Q: How can a nanobody grip a site where greasy strand residues lie among charged side chains and a polar loop? The target is histone chaperone ASF1 from Dracunculus medinensis.

Target: MSSAITVVDVIVHDNPAGFCDGFKLEVKYESAAFLEDGLEWDLVYVGSAESKKYDQVLASIVIGPVAKGRHQFMLEANSPDASKIPISDILEPTILLLIGSYQKEEFIRICWIVVNEYNDAKLREEPPAIPIIEKVYLILL

Starting nanobody: QVQLQESGGGLVQAGGSLRLSCAASGNIFSYYVMGWYRQAPGKEREFVAAINYDGGSVYADSVKGRFTISRDNAKNTVYLQMNSLKPEDTAVYYCASLGREYWGQGTQVTVSS

Here is the predicted structure of the unmutated complex.
Amino acid sequence: MSSAITVVDVIVHDNPAGFCDGFKLEVKYESAAFLEDGLEWDLVYVGSAESKKYDQVLASIVIGPVAKGRHQFMLEANSPDASKIPISDILEPTILLLIGSYQKEEFIRICWIVVNEYNDAKLREEPPAIPIIEKVYLILL
Amino acid sequence: QVQLQESGGGLVQAGGSLRLSCAASGNIFSYYVMGWYRQAPGKEREFVAAINYDGGSVYADSVKGRFTISRDNAKNTVYLQMNSLKPEDTAVYYCASLGREYWGQGTQVTVSS
Repeated sequence: MSSAITVVDVIVHDNPAGFCDGFKLEVKYESAAFLEDGLEWDLVYVGSAESKKYDQVLASIVIGPVAKGRHQFMLEANSPDASKIPISDILEPTILLLIGSYQKEEFIRICWIVVNEYNDAKLREEPPAIPIIEKVYLILL
Repeated sequence: QVQLQESGGGLVQAGGSLRLSCAASGNIFSYYVMGWYRQAPGKEREFVAAINYDGGSVYADSVKGRFTISRDNAKNTVYLQMNSLKPEDTAVYYCASLGREYWGQGTQVTVSS
């Protein structure tokens, strides 16, 4: 099934950011036709790179109807809930997913590598057993 | 359905090199972030390296400067070039799609002193 939507660009604002700062993504897309239903956009933080069990949907929005032409919007989402992530996984590399759907059919999936690290060199060298989340920076690659 | 198959493991002397390959069958479009993990006997599986669709890559501190991850999208294959190998690198190495629960069966790397 061909898609009427072409994602032109996704701009990550405030990157790097604090782990607790949340996400701000500028999504630019073009529609080849009028779409009566809305586009569903889901932002998913993968809490553990080993299991979908810890996936967190940070935003789920529907935008539409969609006029033919170019559109853009800002997707703003809260930070992941670190208390729902196994302690051993909080600072491990993982992924962030942006998923666009129309009428329950995915038309795009964009993945970023998430790097979580302390900005403070001493904390990086000798990390505490329980992460100090307020001092963790999140980098999207 | 995606299947991942590692190859290139073996026995090597310390200081030597090996190149691991991970061939993917099926459509890996939805698995833009691929990576390598390793597990030594009696230890938890640990992260080694990951690569995004555009070539951006991340490494565990223990392998930075010695290992290089790369991908060949035309062959649906991810590589791990391992240089300056140490006995501590001895492990089963697994190819995976990060967070998406596709794993290879693993390939043994043994580094002798």

A: It has to cover the target's I95 and I113 while accommodating nearby charges, including E50, K52, D55 and R109. All structures and binding outcomes here are computed, and none has been measured. Numbering is sequential along each chain, with no antibody scheme.

Q: The first mutant has L98F and E101K in CDR3. L98 rests on the target's A49, while E101 hydrogen-bonds to its S51 and the K52 backbone. Would these substitutions be expected to raise or lower binding?

A: They are predicted to lower it sharply. No reliable pose emerges, so contacts cannot tell us whether the added bulk or the reversed charge is responsible.

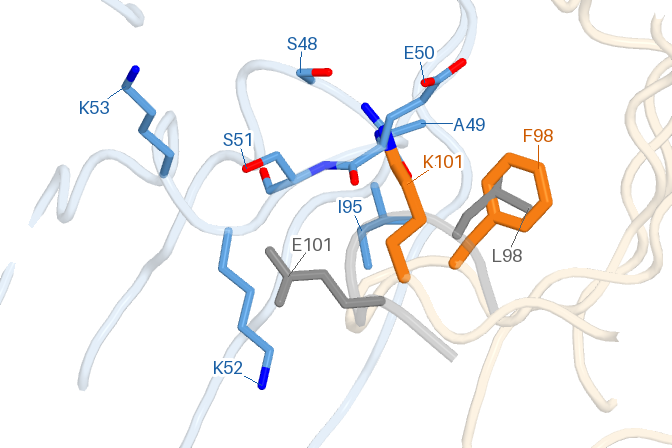
E101K and L98F on the earlier pose near target A49, S51 and K52, with old side chains gray, new ones orange and target residues blue. Throughout, dashed lines are the polar contacts of just the one model drawn; some don't hold up in repeat predictions, and the text doesn't count them.

Q: Give me a call on V33Y with N52I. V33 in CDR1 touches target I95 and I113; N52 in CDR2 touches I113 and hydrogen-bonds to the backbone of C111 and L141.

A: Cut; predicted binding is far worse, with no dependable pose. Tyrosine may crowd the isoleucines, and isoleucine cannot make asparagine's side-chain hydrogen bonds.

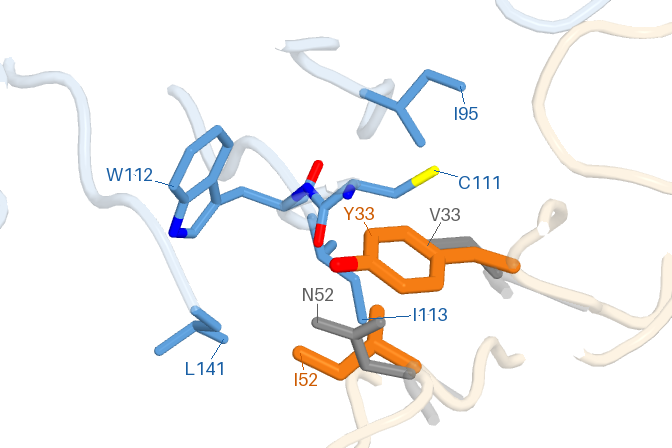
V33Y and N52I on the earlier pose, near target I95, C111, I113 and L141.

Q: Y32 has no steady contact, and G99 makes a backbone hydrogen bond with target A49. Is predicted binding worse or better with Y32M and G99Q?

A: Much worse, by prediction. M32 finds no lasting partner, and Q99 meets target L97 but loses the A49 bond. The binder's N52 also lets go of C111. A long polar side chain may suit that greasy spot poorly.

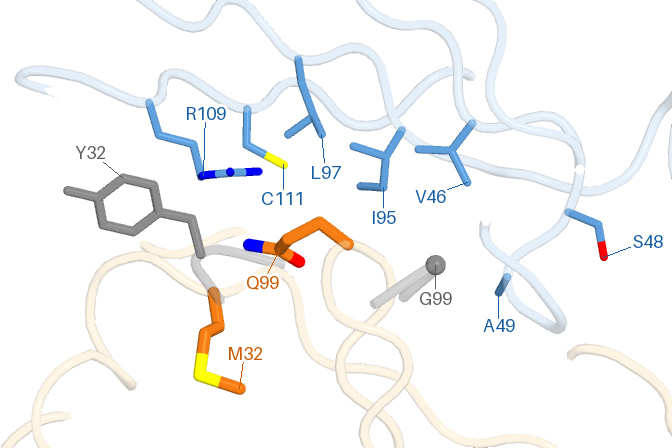
G99Q and Y32M near target A49, I95, L97 and R109.

Q: If we introduced Y32I and L98Y, replacing the idle tyrosine and the leucine on target A49, should we expect improvement?

A: No, expect a steep decline. I32 stays idle, Y98 lies against target R109, and the hydrogen bonds to A49 and C111 disappear. The larger ring may displace CDR3.

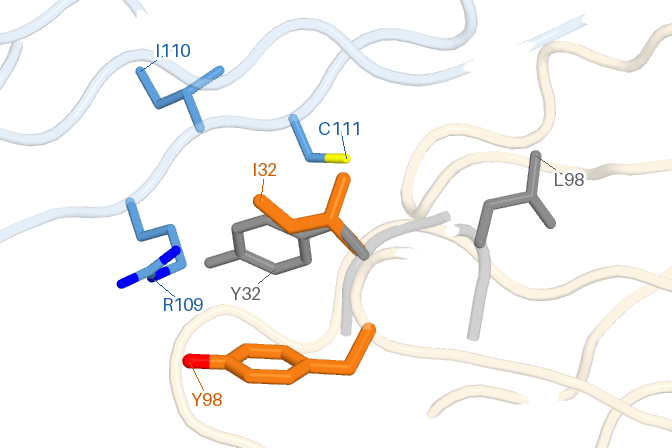
L98Y and Y32I near target R109 and C111, with the old binder laid onto the new pose.

Q: Y53 in CDR2 has no steady contact, and L98 still touches target A49. Would Y53A with L98F be expected to raise or lower binding?

A: Lower it, the prediction says. A53 makes no lasting contact, F98 reaches target I95, and the same hydrogen bonds vanish. This again suggests that a ring fits badly at 98, though Y53A could contribute.

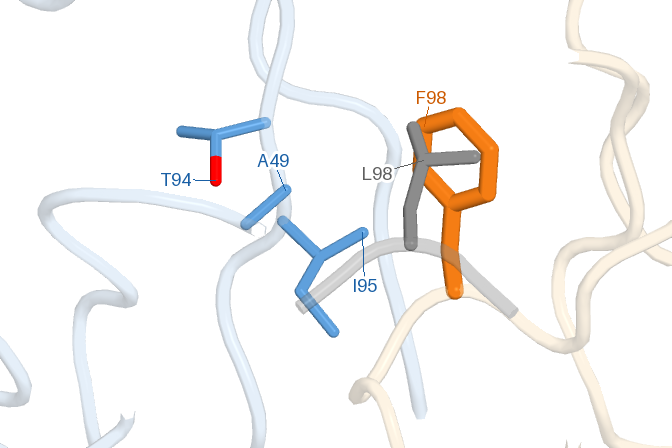
L98F near target A49, T94 and I95.

Q: What is the call on Y32L with E101H? Y32 is unengaged, and E101 holds target S51 and K52.

A: Keep; predicted binding improves, making this the best design so far. The pose shifts, and L32 settles on target R109 and C111. H101 lies against A49, S51 and K52, hydrogen-bonding to D55 and the A49 backbone. Framework Y37 gains A49, although the binder's G99 loses its bond there and N52 loses its bond to L141.

Histidine can plausibly donate a hydrogen bond to an aspartate that glutamate would repel, while leucine adds nonpolar contact. The credit cannot be divided.

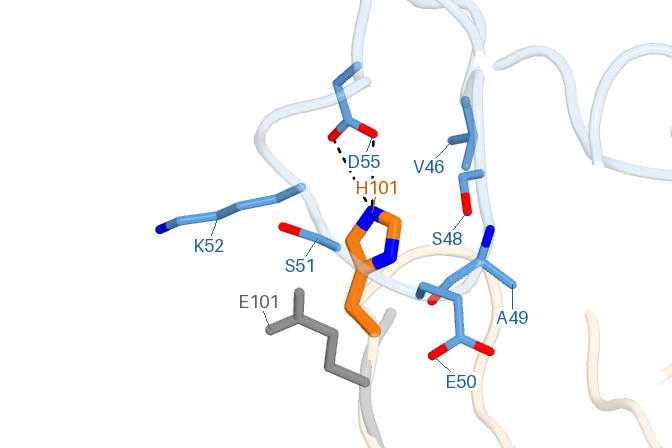
E101H near target A49, S51, K52 and D55.

Q: In that design, L98 touches target T94 and I95, and H101 bonds to A49 and D55. Is modelled binding worse or better with L98F and H101K?

A: Far worse in the prediction, with no trustworthy pose. Lysine might seem a natural partner for D55, but nothing suggests it helps in this pairing.

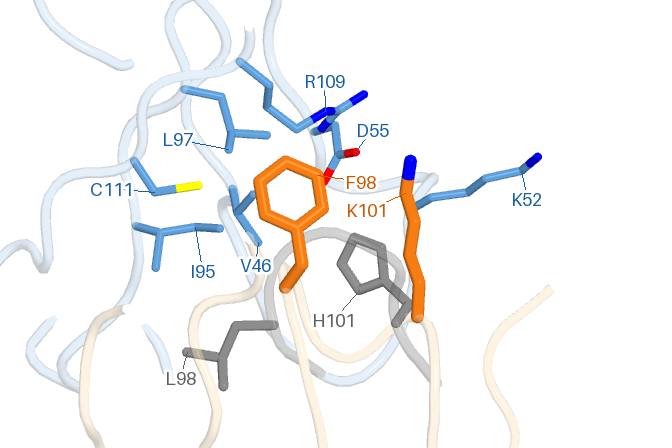
H101K and L98F on the earlier pose, near target K52, D55 and I95.

Q: G99 now only grazes target I95, L97 and R109. Should we expect improvement from G99V with H101K, again replacing the histidine bonded to D55?

A: No, expect a large decline. V99 touches target I95, and K101 makes a backbone bond with A49 but none with D55. Framework R45 loses its salt bridge to target E50. Lysine may be unable to hold this loop as the ring does.

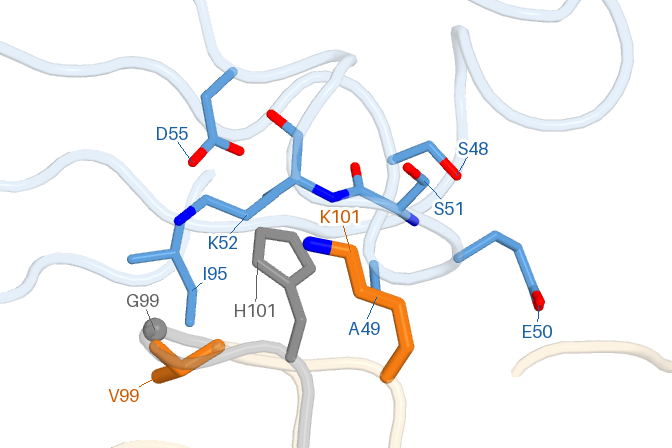
H101K and G99V near target A49, E50, D55 and I95.

Q: N52 bonds to the target's C111 backbone and touches I113, which G56 just brushes. Would N52V with G56W be expected to raise or lower binding?

A: They are predicted to lower it greatly, and the pose is unresolved. Valine lacks the amide, while tryptophan demands much more room than glycine. Either could matter.

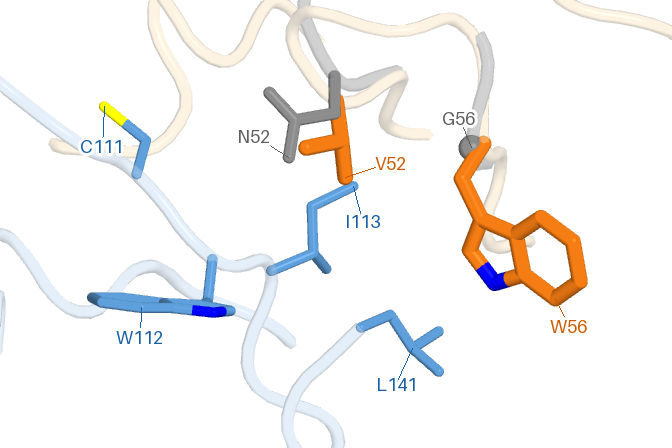
N52V and G56W on the earlier pose, near target C111, I113 and L141.

Q: Keep, cut or indifferent on S30D with G99V? S30 in CDR1 has no steady partner, and G99 grazes target I95, L97 and R109.

A: Keep; modelled binding improves, and this becomes the best design so far. D30 forms a salt bridge with target R109, and V99 fills in against I95, L97 and R109. Charge pairing and better packing apparently outweigh losses such as the binder's R100 bridge to target E106. Since V99 is tolerated here, H101K looks like the culprit in their earlier pairing.

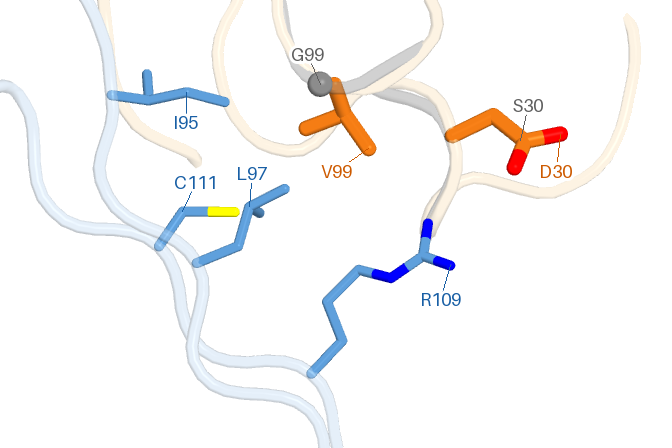
G99V and S30D near target I95, L97, R109 and C111.

Q: V33 sits on target I95 and I113, and H101 now bonds to D55 and the backbone of S48 and A49. Is computed binding worse or better with V33Y and H101N?

A: Predicted to be much worse, without a credible pose. Asparagine can hydrogen-bond but lacks the ring's surface. However, V33Y also appears in an earlier steep decline, so the cause is unclear.

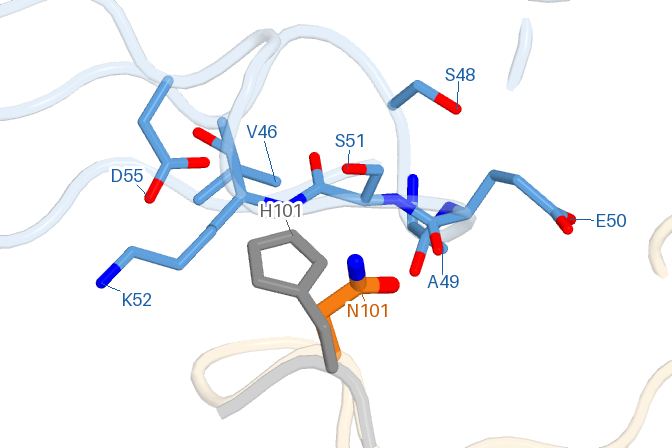
H101N on the earlier pose, near target S48, A49 and D55.

Q: If we introduced L98E and H101E, replacing the contacts with target T94 and I95 and the bond to D55, should we expect improvement?

A: No, expect a severe decline, and no convincing pose. One carboxylate would probably face a nonpolar surface and the other an aspartate, both unfavorable settings.

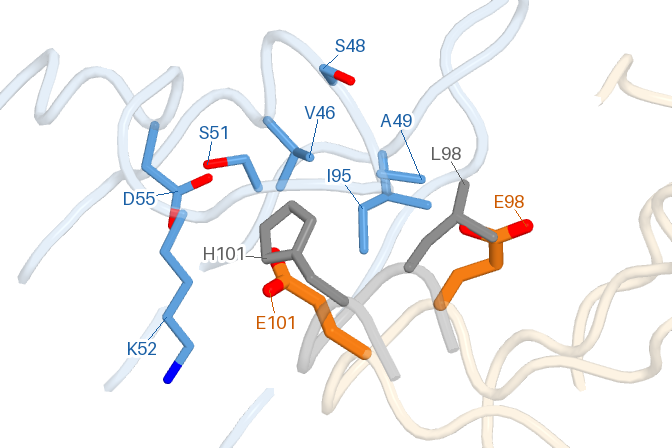
H101E and L98E near target K52, D55 and I95.

Q: A50 and G56 in CDR2 both skim target I113. Would A50I with G56I be expected to raise or lower binding?

A: Neither; it is predicted to stay about level, so they are not carried forward. I50 reaches target I113 and I56 reaches L141, but the binder's V58 leaves I113 and N52 loses its C111 bond. Gains and losses seem to cancel.

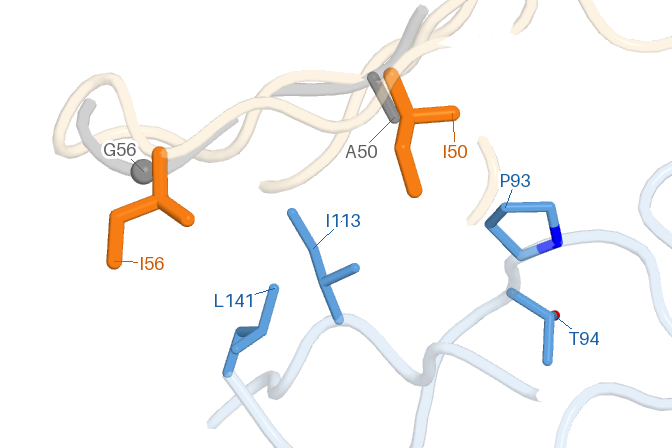
A50I and G56I near target P93, I113 and L141.

Q: Give me a call on V58T with R100Y. V58 covers target P93 and I113, while R100 scarcely reaches R109.

A: Cut; predicted binding worsens. Y100 lies against target R109 and hydrogen-bonds to it, while T58 keeps P93 but trades I113 for V115. A hydroxyl on this nonpolar patch may cost more than the new bond returns, though neither substitution is tested alone.

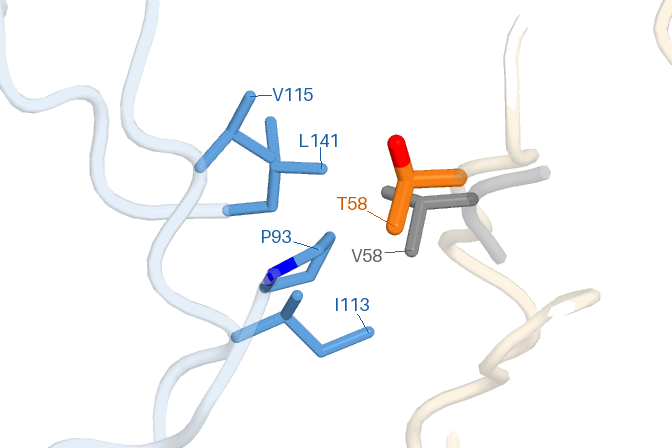
V58T near target P93, I113 and V115.

Q: V99 nestles against target I95, L97 and R109, and R100 is marginal. Is predicted binding worse or better with V99T and R100A?

A: Neither; the prediction is about unchanged, so both are set aside. T99 only brushes those residues and A100 has no steady partner, but the binder's F29 gains target I108 and R109. That may offset the looser packing.

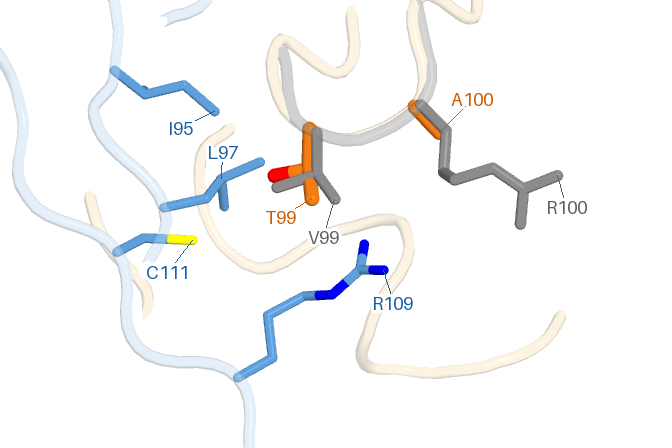
V99T and R100A near target I95, L97, R109 and C111.

Q: F29 hydrogen-bonds through its backbone to target R109, and V58 covers P93 and I113. Should we expect improvement from F29I with V58P?

A: No, expect no meaningful change, and the best design so far stands. I29 keeps the bond and also leans on R109, while P58 covers target P93, I113 and V115. Proline seemingly supplies the same nonpolar cover as valine.

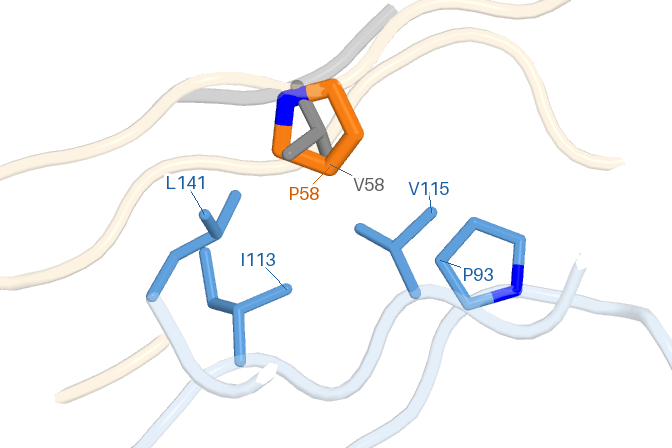
V58P near target P93, I113 and V115.

Q: Would V99I with H101L be expected to raise or lower binding? V99 touches target I95, L97 and R109, and H101 bonds to S48, A49 and D55.

A: Lower it substantially, according to the prediction. I99 touches target L97 and C111 instead. L101 fits against V46, S48, A49, S51 and K52 but makes none of histidine's hydrogen bonds. Filling this polar pocket is probably insufficient, although I99 may share the blame.

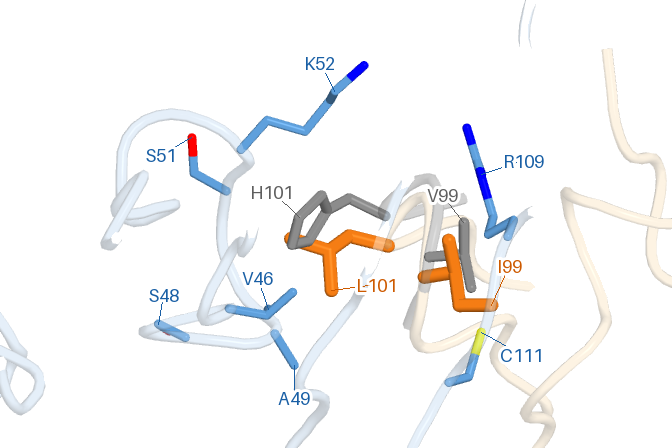
H101L and V99I near target S48, A49, K52 and C111.

Q: What is the call on F29H with I51L? F29 has its backbone bond to target R109, and I51 hardly touches I113.

A: Indifferent; predicted binding is about flat, so neither is kept. H29 has no steady contact, L51 remains marginal, and the binder's V99 slips off target L97. These contacts appear to matter little here.

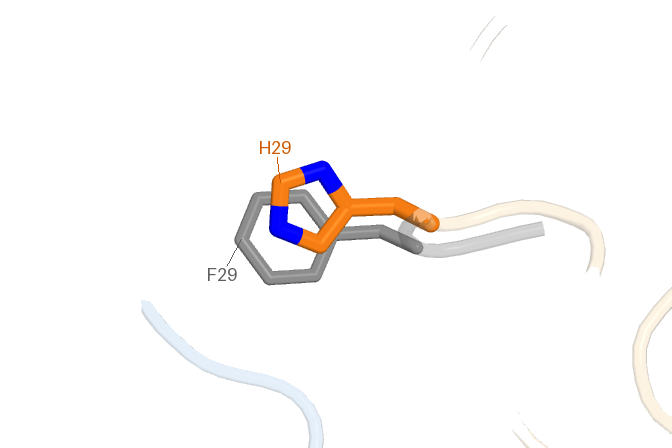
F29H, with no target residue close enough to be drawn.

Q: Which design is best overall?

A: The one carrying S30D, Y32L, G99V and E101H. It has a confidently modelled interface and is predicted to bind far better than the start.

Final nanobody: QVQLQESGGGLVQAGGSLRLSCAASGNIFDYLVMGWYRQAPGKEREFVAAINYDGGSVYADSVKGRFTISRDNAKNTVYLQMNSLKPEDTAVYYCASLVRHYWGQGTQVTVSS

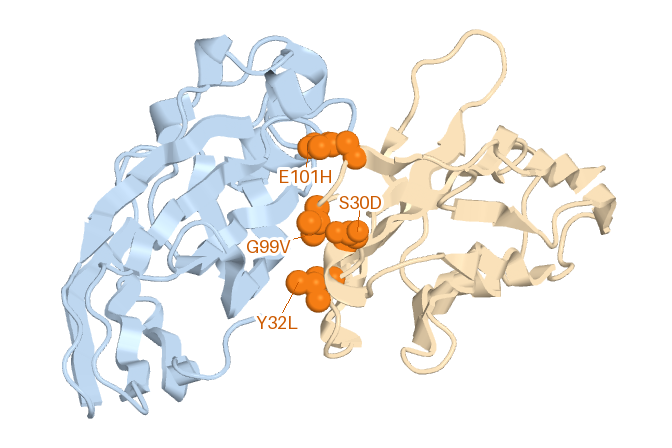
The whole final complex, with the target pale blue, the binder pale orange and side chains differing from the start as orange spheres.

Q: What does this target want from a binder?

A: The predictions favor histidine at binder position 101, combining packing with hydrogen bonds to the target's D55 and the S48 and A49 backbone. Framework Y37, R45 and W103 hold the same loop at A49 and E50. Around target R109, the predictions favor aspartate at 30 and leucine at 32.

Across the target's nonpolar strands, they favor modest aliphatic side chains: valine at 33, leucine at 98, valine or proline at 58, and valine at 99, where threonine is also tolerated. Asparagine at 52 offers an amide to the target's backbone, while positions 29, 50 and 51 look more permissive.

They argue against aromatic rings at 33 and 98, a charge at 98, aliphatic replacements at 52, and exchanging H101 for lysine, asparagine, glutamate or leucine. Because every mutant pairs two substitutions, these preferences remain inferences.